The surface this nanobody covers is built mostly from strands, with adjoining loops and a little helix, and it mixes aromatic, aliphatic and polar side chains. It belongs to the target, a bacterial DUF4258 domain-containing protein.

Target sequence: MIDMERVTRCVASQQYCYSRHGDRERQNDALSLDEVEQCLLNGRIIEQYPDTGRGESCLVVGFSNDGKPIHAVCGNMGEKLLIITVYIPTPPKFITPFERGNPK

Starting nanobody: ELQLVESGGGLVQAGGSLTVSCAASGDISRYNILGWSRQAPGKERELVAEITDNGMTLYADTVKGRFTISRDNAKNTLYLQMNSLKPEDTAMYYCAAIRFGPWSHKDEHWGQGTQVTVSG

Computed backbone of the complex, before any changes:
Amino acid sequence: MIDMERVTRCVASQQYCYSRHGDRERQNDALSLDEVEQCLLNGRIIEQYPDTGRGESCLVVGFSNDGKPIHAVCGNMGEKLLIITVYIPTPPKFITPFERGNPK
Amino acid sequence: ELQLVESGGGLVQAGGSLTVSCAASGDISRYNILGWSRQAPGKERELVAEITDNGMTLYADTVKGRFTISRDNAKNTLYLQMNSLKPEDTAMYYCAAIRFGPWSHKDEHWGQGTQVTVSG
Repeated sequence: MIDMERVTRCVASQQYCYSRHGDRERQNDALSLDEVEQCLLNGRIIEQYPDTGRGESCLVVGFSNDGKPIHAVCGNMGEKLLIITVYIPTPPKFITPFERGNPK
Repeated sequence: ELQLVESGGGLVQAGGSLTVSCAASGDISRYNILGWSRQAPGKERELVAEITDNGMTLYADTVKGRFTISRDNAKNTLYLQMNSLKPEDTAMYYCAAIRFGPWSHKDEHWGQGTQVTVSG
């Protein structure tokens, strides 16, 4: 199970990478690489997605230094953390950055 | 709805090679992670290999150096080349496609599997 110690360590040591989708979503929301790092270094895990036979992942919520809420879905690529997708959470899917709305 | 159909399994002698394929009914380039897992009788399903949408690969320690995952997005097909096969590689091999859609909505699809049996 991915924990924040692993997330923080991987990001601080530059042992992470983006999927193509994750990097594209970051750019679509005009999020800098630094803002995503700020989120991951000071964030917390709000959802865990268990390993069903292909690997585990989690949803991290954090904030940029200027208060922008950021969600990052993180998985593993060997010893590195894999950033699978990144976005700015908004209603109605997320009522607050920490609280998912109607699942459908 | 994405459908995945594995093929190419069969009986092979130890030391031999085999390629299994996974044909998708839709555009696999939209999936963050594609992969192969296997399940031997009486064991839990375990990861064999994964490939991301930008081509990064991961292999289980037990297959590293012997197996190669690849994909052909134009044909919507995922491959696993298996070399230097051992009896311990005997299992049902499943392909999977996973994406996280808008707002972290996990979308995960599995095939029904293709049997690989390594004798000797």

All structures and binding effects here are model predictions, so experiments might show something different. Residues are numbered sequentially along each chain, not by an antibody scheme. Each mutant makes one swap in the parent, the best binder so far.

## Mutant 1: N54Q

Does N54Q in CDR2 give better predicted affinity than the parent has?

Result: No, poorer. The amide side chain grows by one carbon, but neither binder can be placed reliably on the target, so contacts offer no explanation.

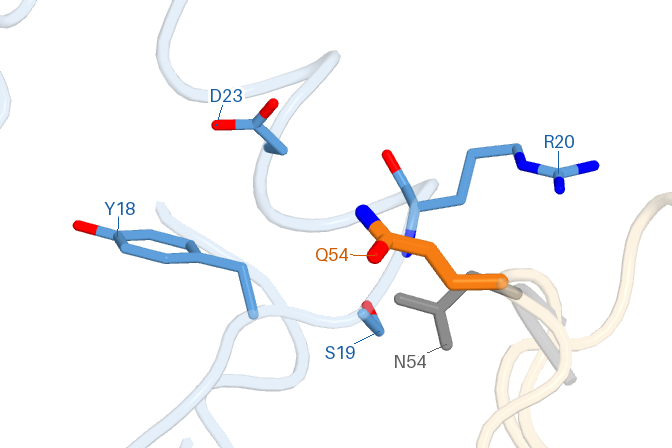
N54Q, with the old side chain gray, the new one orange, and target Y18, S19, R20 and D23 blue. These views use one predicted model apiece and draw its polar contacts as dashes; a bond that most other predictions lack is treated as absent in the text.

## Mutant 2: E50W

True or false: relative to the parent, E50W in CDR2 is predicted to favor binding.

Result: False; it is expected to disfavor binding. A bulky aromatic replaces an acid, and the binding mode remains uncertain.

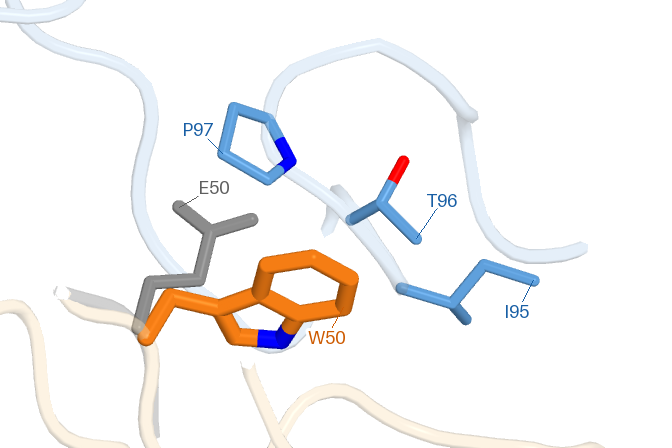
E50W near target I95, T96 and P97, with the parent overlaid on the new pose.

## Mutant 3: E108K

Would the CDR3 mutant E108K outcompete the parent for the target?

Result: No, it is predicted to lose. The charge reverses, but without a dependable pose the loss cannot be traced to any target residue.

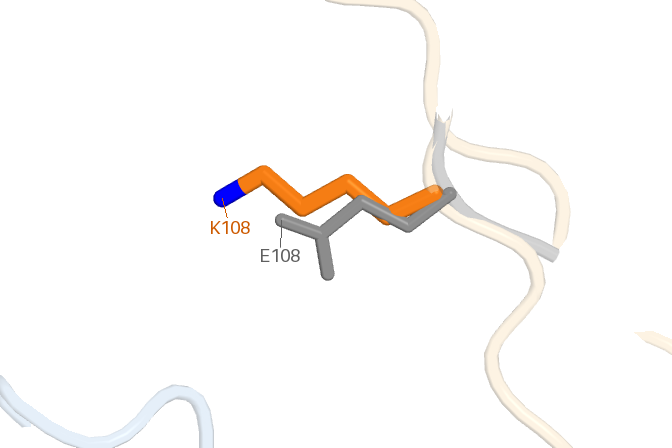
E108K, with the parent overlaid on the new pose and no target residue close enough to draw.

## Mutant 4: S104T

Does S104T in CDR3 improve on the parent's modelled affinity?

Result: No, it lowers it. Threonine keeps the hydroxyl and adds a methyl, but where either binder sits is unresolved.

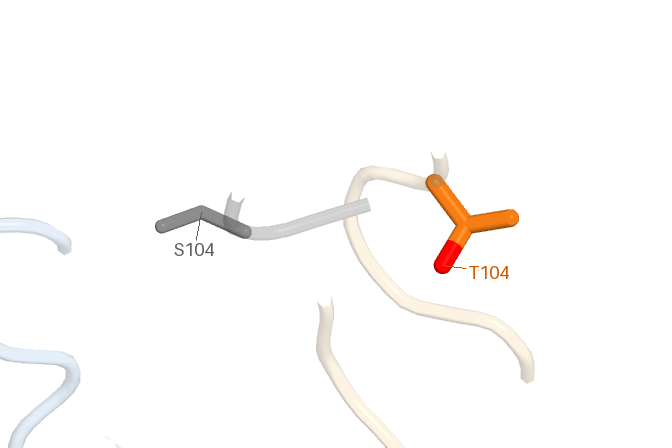
S104T, with the parent superimposed on the new pose and no target residue nearby.

## Mutant 5: I33T

True or false: I33T in CDR1 is expected to favor binding.

Result: False; predicted binding weakens. The side chain becomes smaller and more polar, again with no trustworthy contacts to compare. The starting nanobody remains the parent.

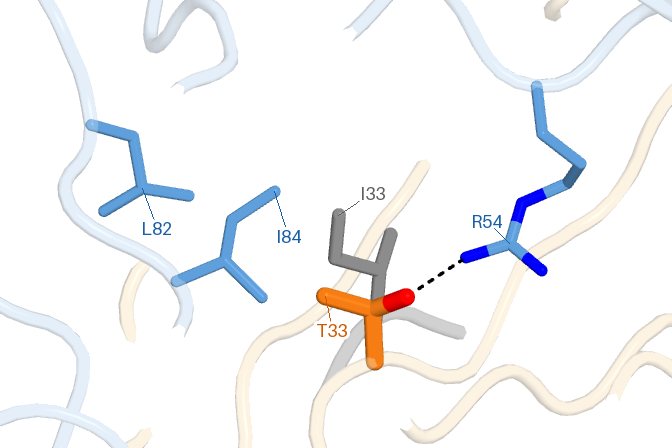
I33T with target R54, L82 and I84.

## Mutant 6: N32Q

Would the CDR1 mutant N32Q outcompete the parent?

Result: Yes, it is predicted to win by a wide margin. The binder now takes a well-defined pose, with Q32 resting against target S19, H21 and I84. The extra carbon plausibly lets the amide reach this partly polar patch. N32Q is carried forward.

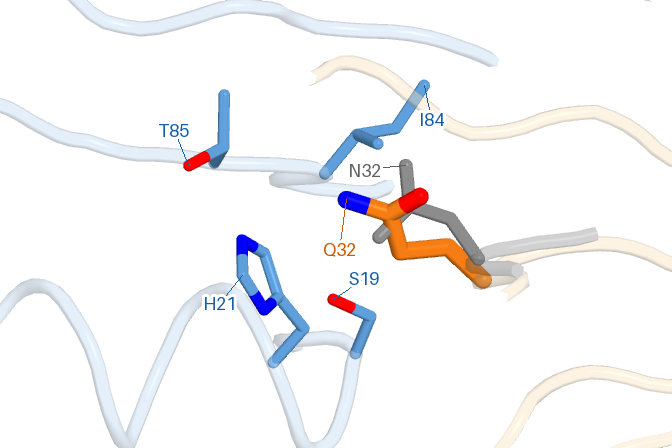
N32Q with target S19, H21, I84 and T85.

## Mutant 7: A96S

Does A96S in CDR3 give better computed affinity than the parent has?

Result: No, far poorer. Alanine lies against target R54, and serine keeps that contact while adding a hydrogen bond to it. Elsewhere, binder Q32 and D53 stop packing against target S19, and binder W103 leaves target Y87. Accommodating the hydroxyl may shift the binder at a cost that one hydrogen bond cannot repay.

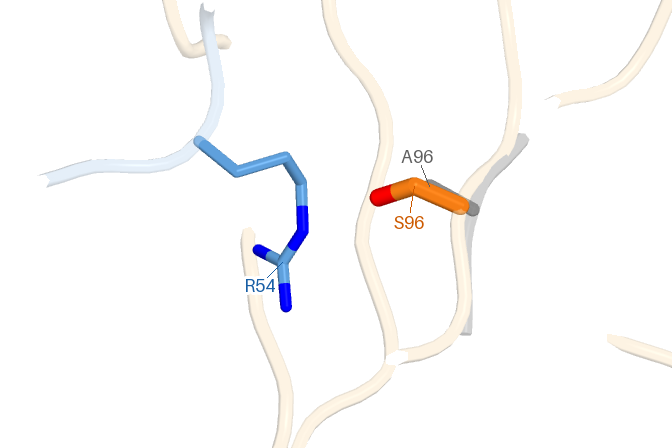
A96S with target R54.

## Mutant 8: W103G

True or false: W103G in CDR3 is predicted to favor binding.

Result: False; modelled binding is about unchanged, and the parent stays. Tryptophan's contacts with target Y87, P89, K93 and F94 disappear, while the backbone hydrogen bond to target R100 survives and binder E50 gains contact with target M77. The ring may contribute less than its size suggests, or the new contact may compensate.

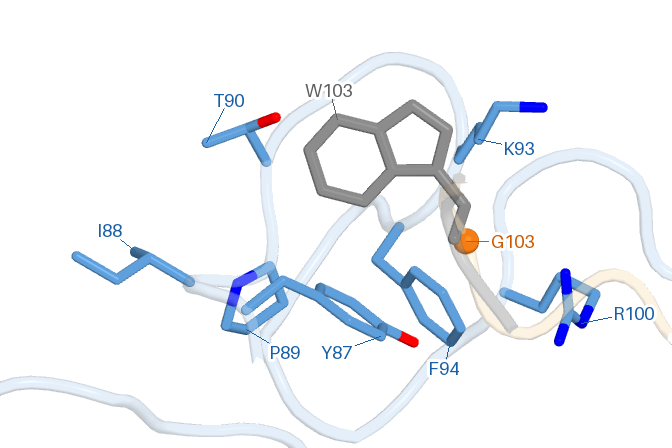
W103G with target Y87, P89, K93, F94 and R100.

## Mutant 9: F100V

Would the CDR3 mutant F100V beat the parent to the target?

Result: No, it is expected to lose heavily. Phenylalanine nestles among target Y49, S57, V73 and I84, and with valine the binder no longer has a reliable pose. Valine is probably too short to cover this largely hydrophobic patch.

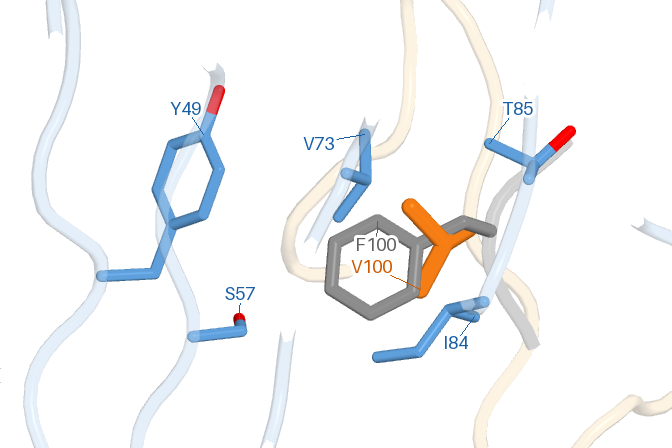
F100V with target Y49, S57, V73 and I84.

## Mutant 10: W103P

Does W103P in CDR3 raise predicted affinity above the parent's?

Result: No, it falls sharply. Proline loses target P89 but retains target Y87, K93 and F94, along with the backbone bond to target R100. Since glycine is tolerated here, lost packing is an unlikely cause. Proline's rigid backbone may instead strain the loop.

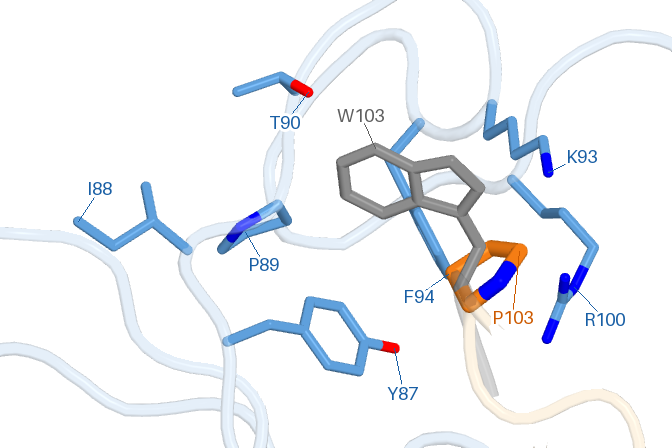
W103P with target Y87, P89, K93, F94 and R100.

## Mutant 11: S104G

True or false: S104G in CDR3 favors modelled binding.

Result: False; it is predicted to disfavor binding. Serine hydrogen-bonds to target Y49 and touches target L59 and Y87, whereas glycine keeps only the backbone bond to Y87. Binder W103 also slips off target P89 and F94. The small hydroxyl side chain likely helps seat the loop beside the tyrosines.

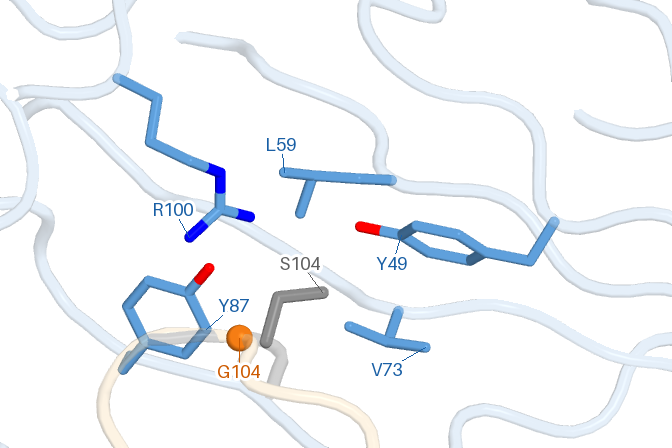
S104G with target Y49, L59 and Y87.

## Mutant 12: F100G

Would the CDR3 mutant F100G outcompete the parent?

Result: No, it is predicted to fall far behind. Removing the ring that meets target Y49, S57, V73 and I84 leaves the pose uncertain, just as valine does. Together, the two swaps suggest that binder F100 is an anchor.

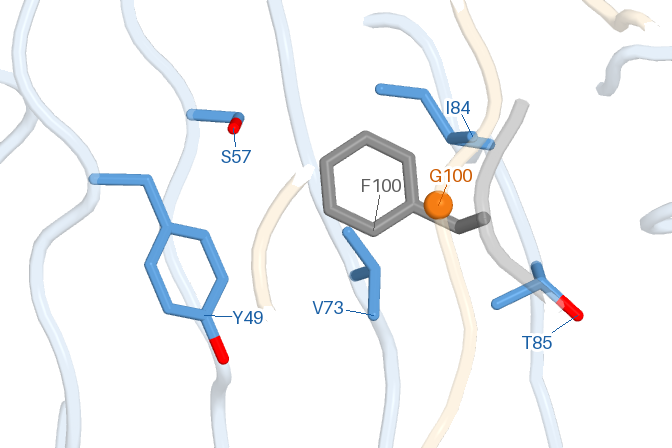
F100G with target Y49, S57, V73 and I84.

## Mutant 13: E108D

Does E108D in CDR3 give better expected affinity than the parent has?

Result: No, poorer. Aspartate preserves the salt bridge and packing with target R54 but drops the hydrogen bond to target T52. Binder Q32 loses target S19, and the hydrogen bond from binder S104 moves from target Y49 to Y87. Charge alone seems insufficient without glutamate's reach.

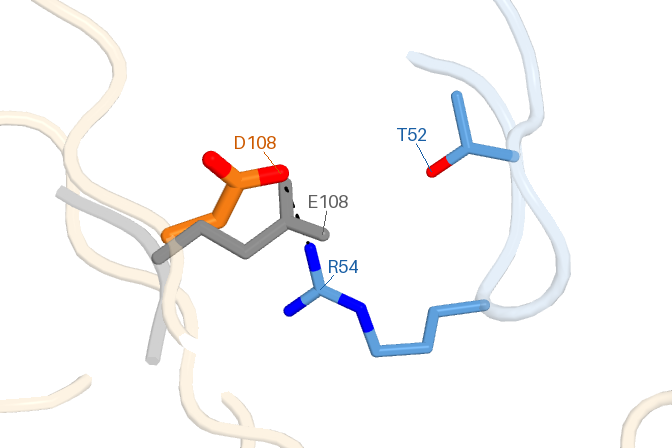
E108D with target T52 and R54.

## Mutant 14: I98L

True or false: relative to the parent, I98L in CDR3 is predicted to favor binding.

Result: True. Both isomers lean on target R54, but binder I33 now meets that arginine too, and binder S104 trades its hydrogen bond to target Y49 for one to Y87. Moving the side chain's branch point may let neighbors settle more snugly around the arginine. I98L joins N32Q in the parent.

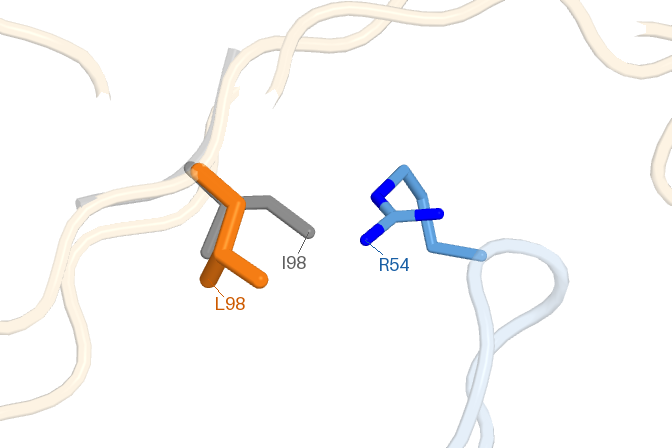
I98L with target R54.

## Mutant 15: I33L

Would the CDR1 mutant I33L outcompete the parent?

Result: Plausibly not; the predictions have them evenly matched. Leucine keeps contact with target L82 and gives up target R54, suggesting that this position's contact with the arginine is dispensable. The parent keeps isoleucine.

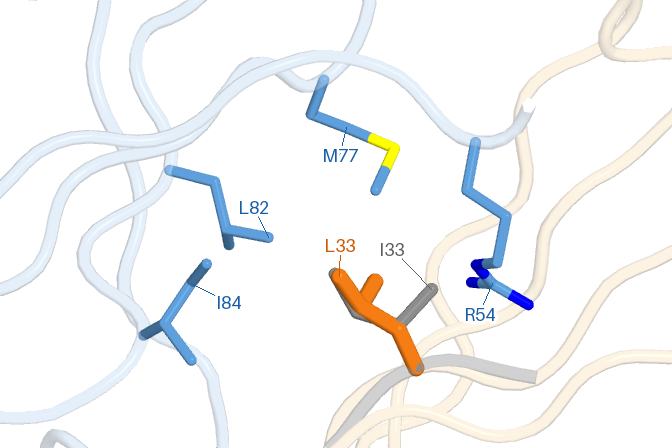
I33L with target R54, M77, L82 and I84.

## Mutant 16: T57A

Does T57A in CDR2 improve on the parent's computed affinity?

Result: No, it reduces it. Either residue only grazes target M77, but binder I33 loses target R54 and binder N54 loses target S19. The effect looks indirect, perhaps because threonine supports the shape of CDR2.

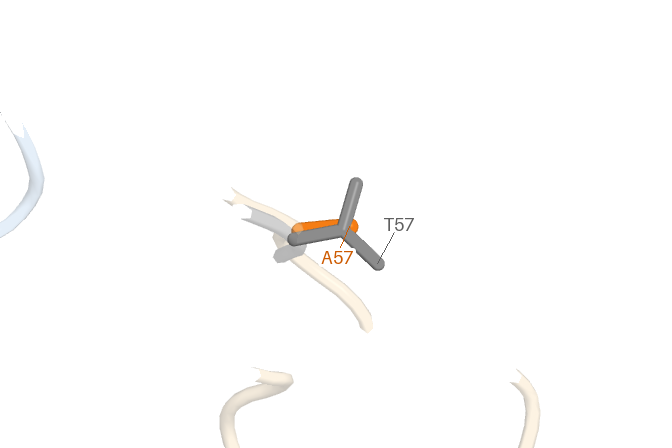
T57A, with no target residue close enough to draw.

## Mutant 17: L58N

True or false: L58N in CDR2 is expected to favor binding.

Result: True; predicted binding improves. Asparagine keeps leucine's contacts with target M77 and G78 and adds a hydrogen bond to the G78 backbone, which leucine's side chain cannot make. Binder T52 also gains target M77 and L82, and binder I33 gains target I84. The amide may draw this edge of the interface closer. L58N is kept.

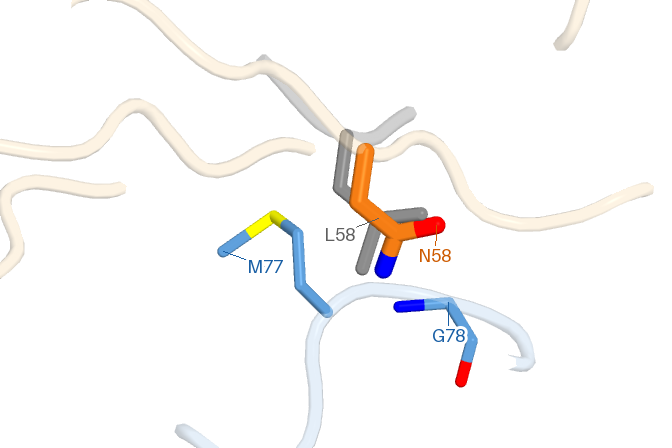
L58N with target M77 and G78.

## What the predictions favor

The best design carries N32Q, I98L and L58N. It ranks far above the start and has a confidently modelled interface.

Final nanobody: ELQLVESGGGLVQAGGSLTVSCAASGDISRYQILGWSRQAPGKERELVAEITDNGMTNYADTVKGRFTISRDNAKNTLYLQMNSLKPEDTAMYYCAALRFGPWSHKDEHWGQGTQVTVSG

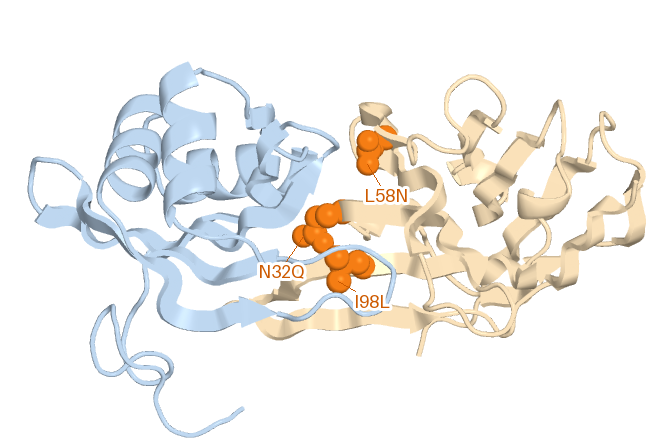
The final complex, with the target pale blue, the binder pale orange, and the N32Q, L58N and I98L side chains as orange spheres.

The predictions most strongly favor glutamine at binder position 32, reaching target S19, H21 and I84, and phenylalanine at 100, covering the hydrophobic patch around target Y49, V73 and I84. Near target R54, they prefer a small nonpolar alanine at binder 96, leucine at 98, and a glutamate at 108 long enough to reach target T52. They also favor small polar side chains that supply hydrogen bonds: asparagine at binder 58 for the target G78 backbone, and serine at 104 for a target tyrosine.

Binder position 33 accepts isoleucine or leucine, and 103 accepts tryptophan or glycine. The binder changes to avoid most, going by the predictions, are shrinking F100, adding a hydroxyl at 96 and putting proline at 103, followed by trimming T57, S104 or E108.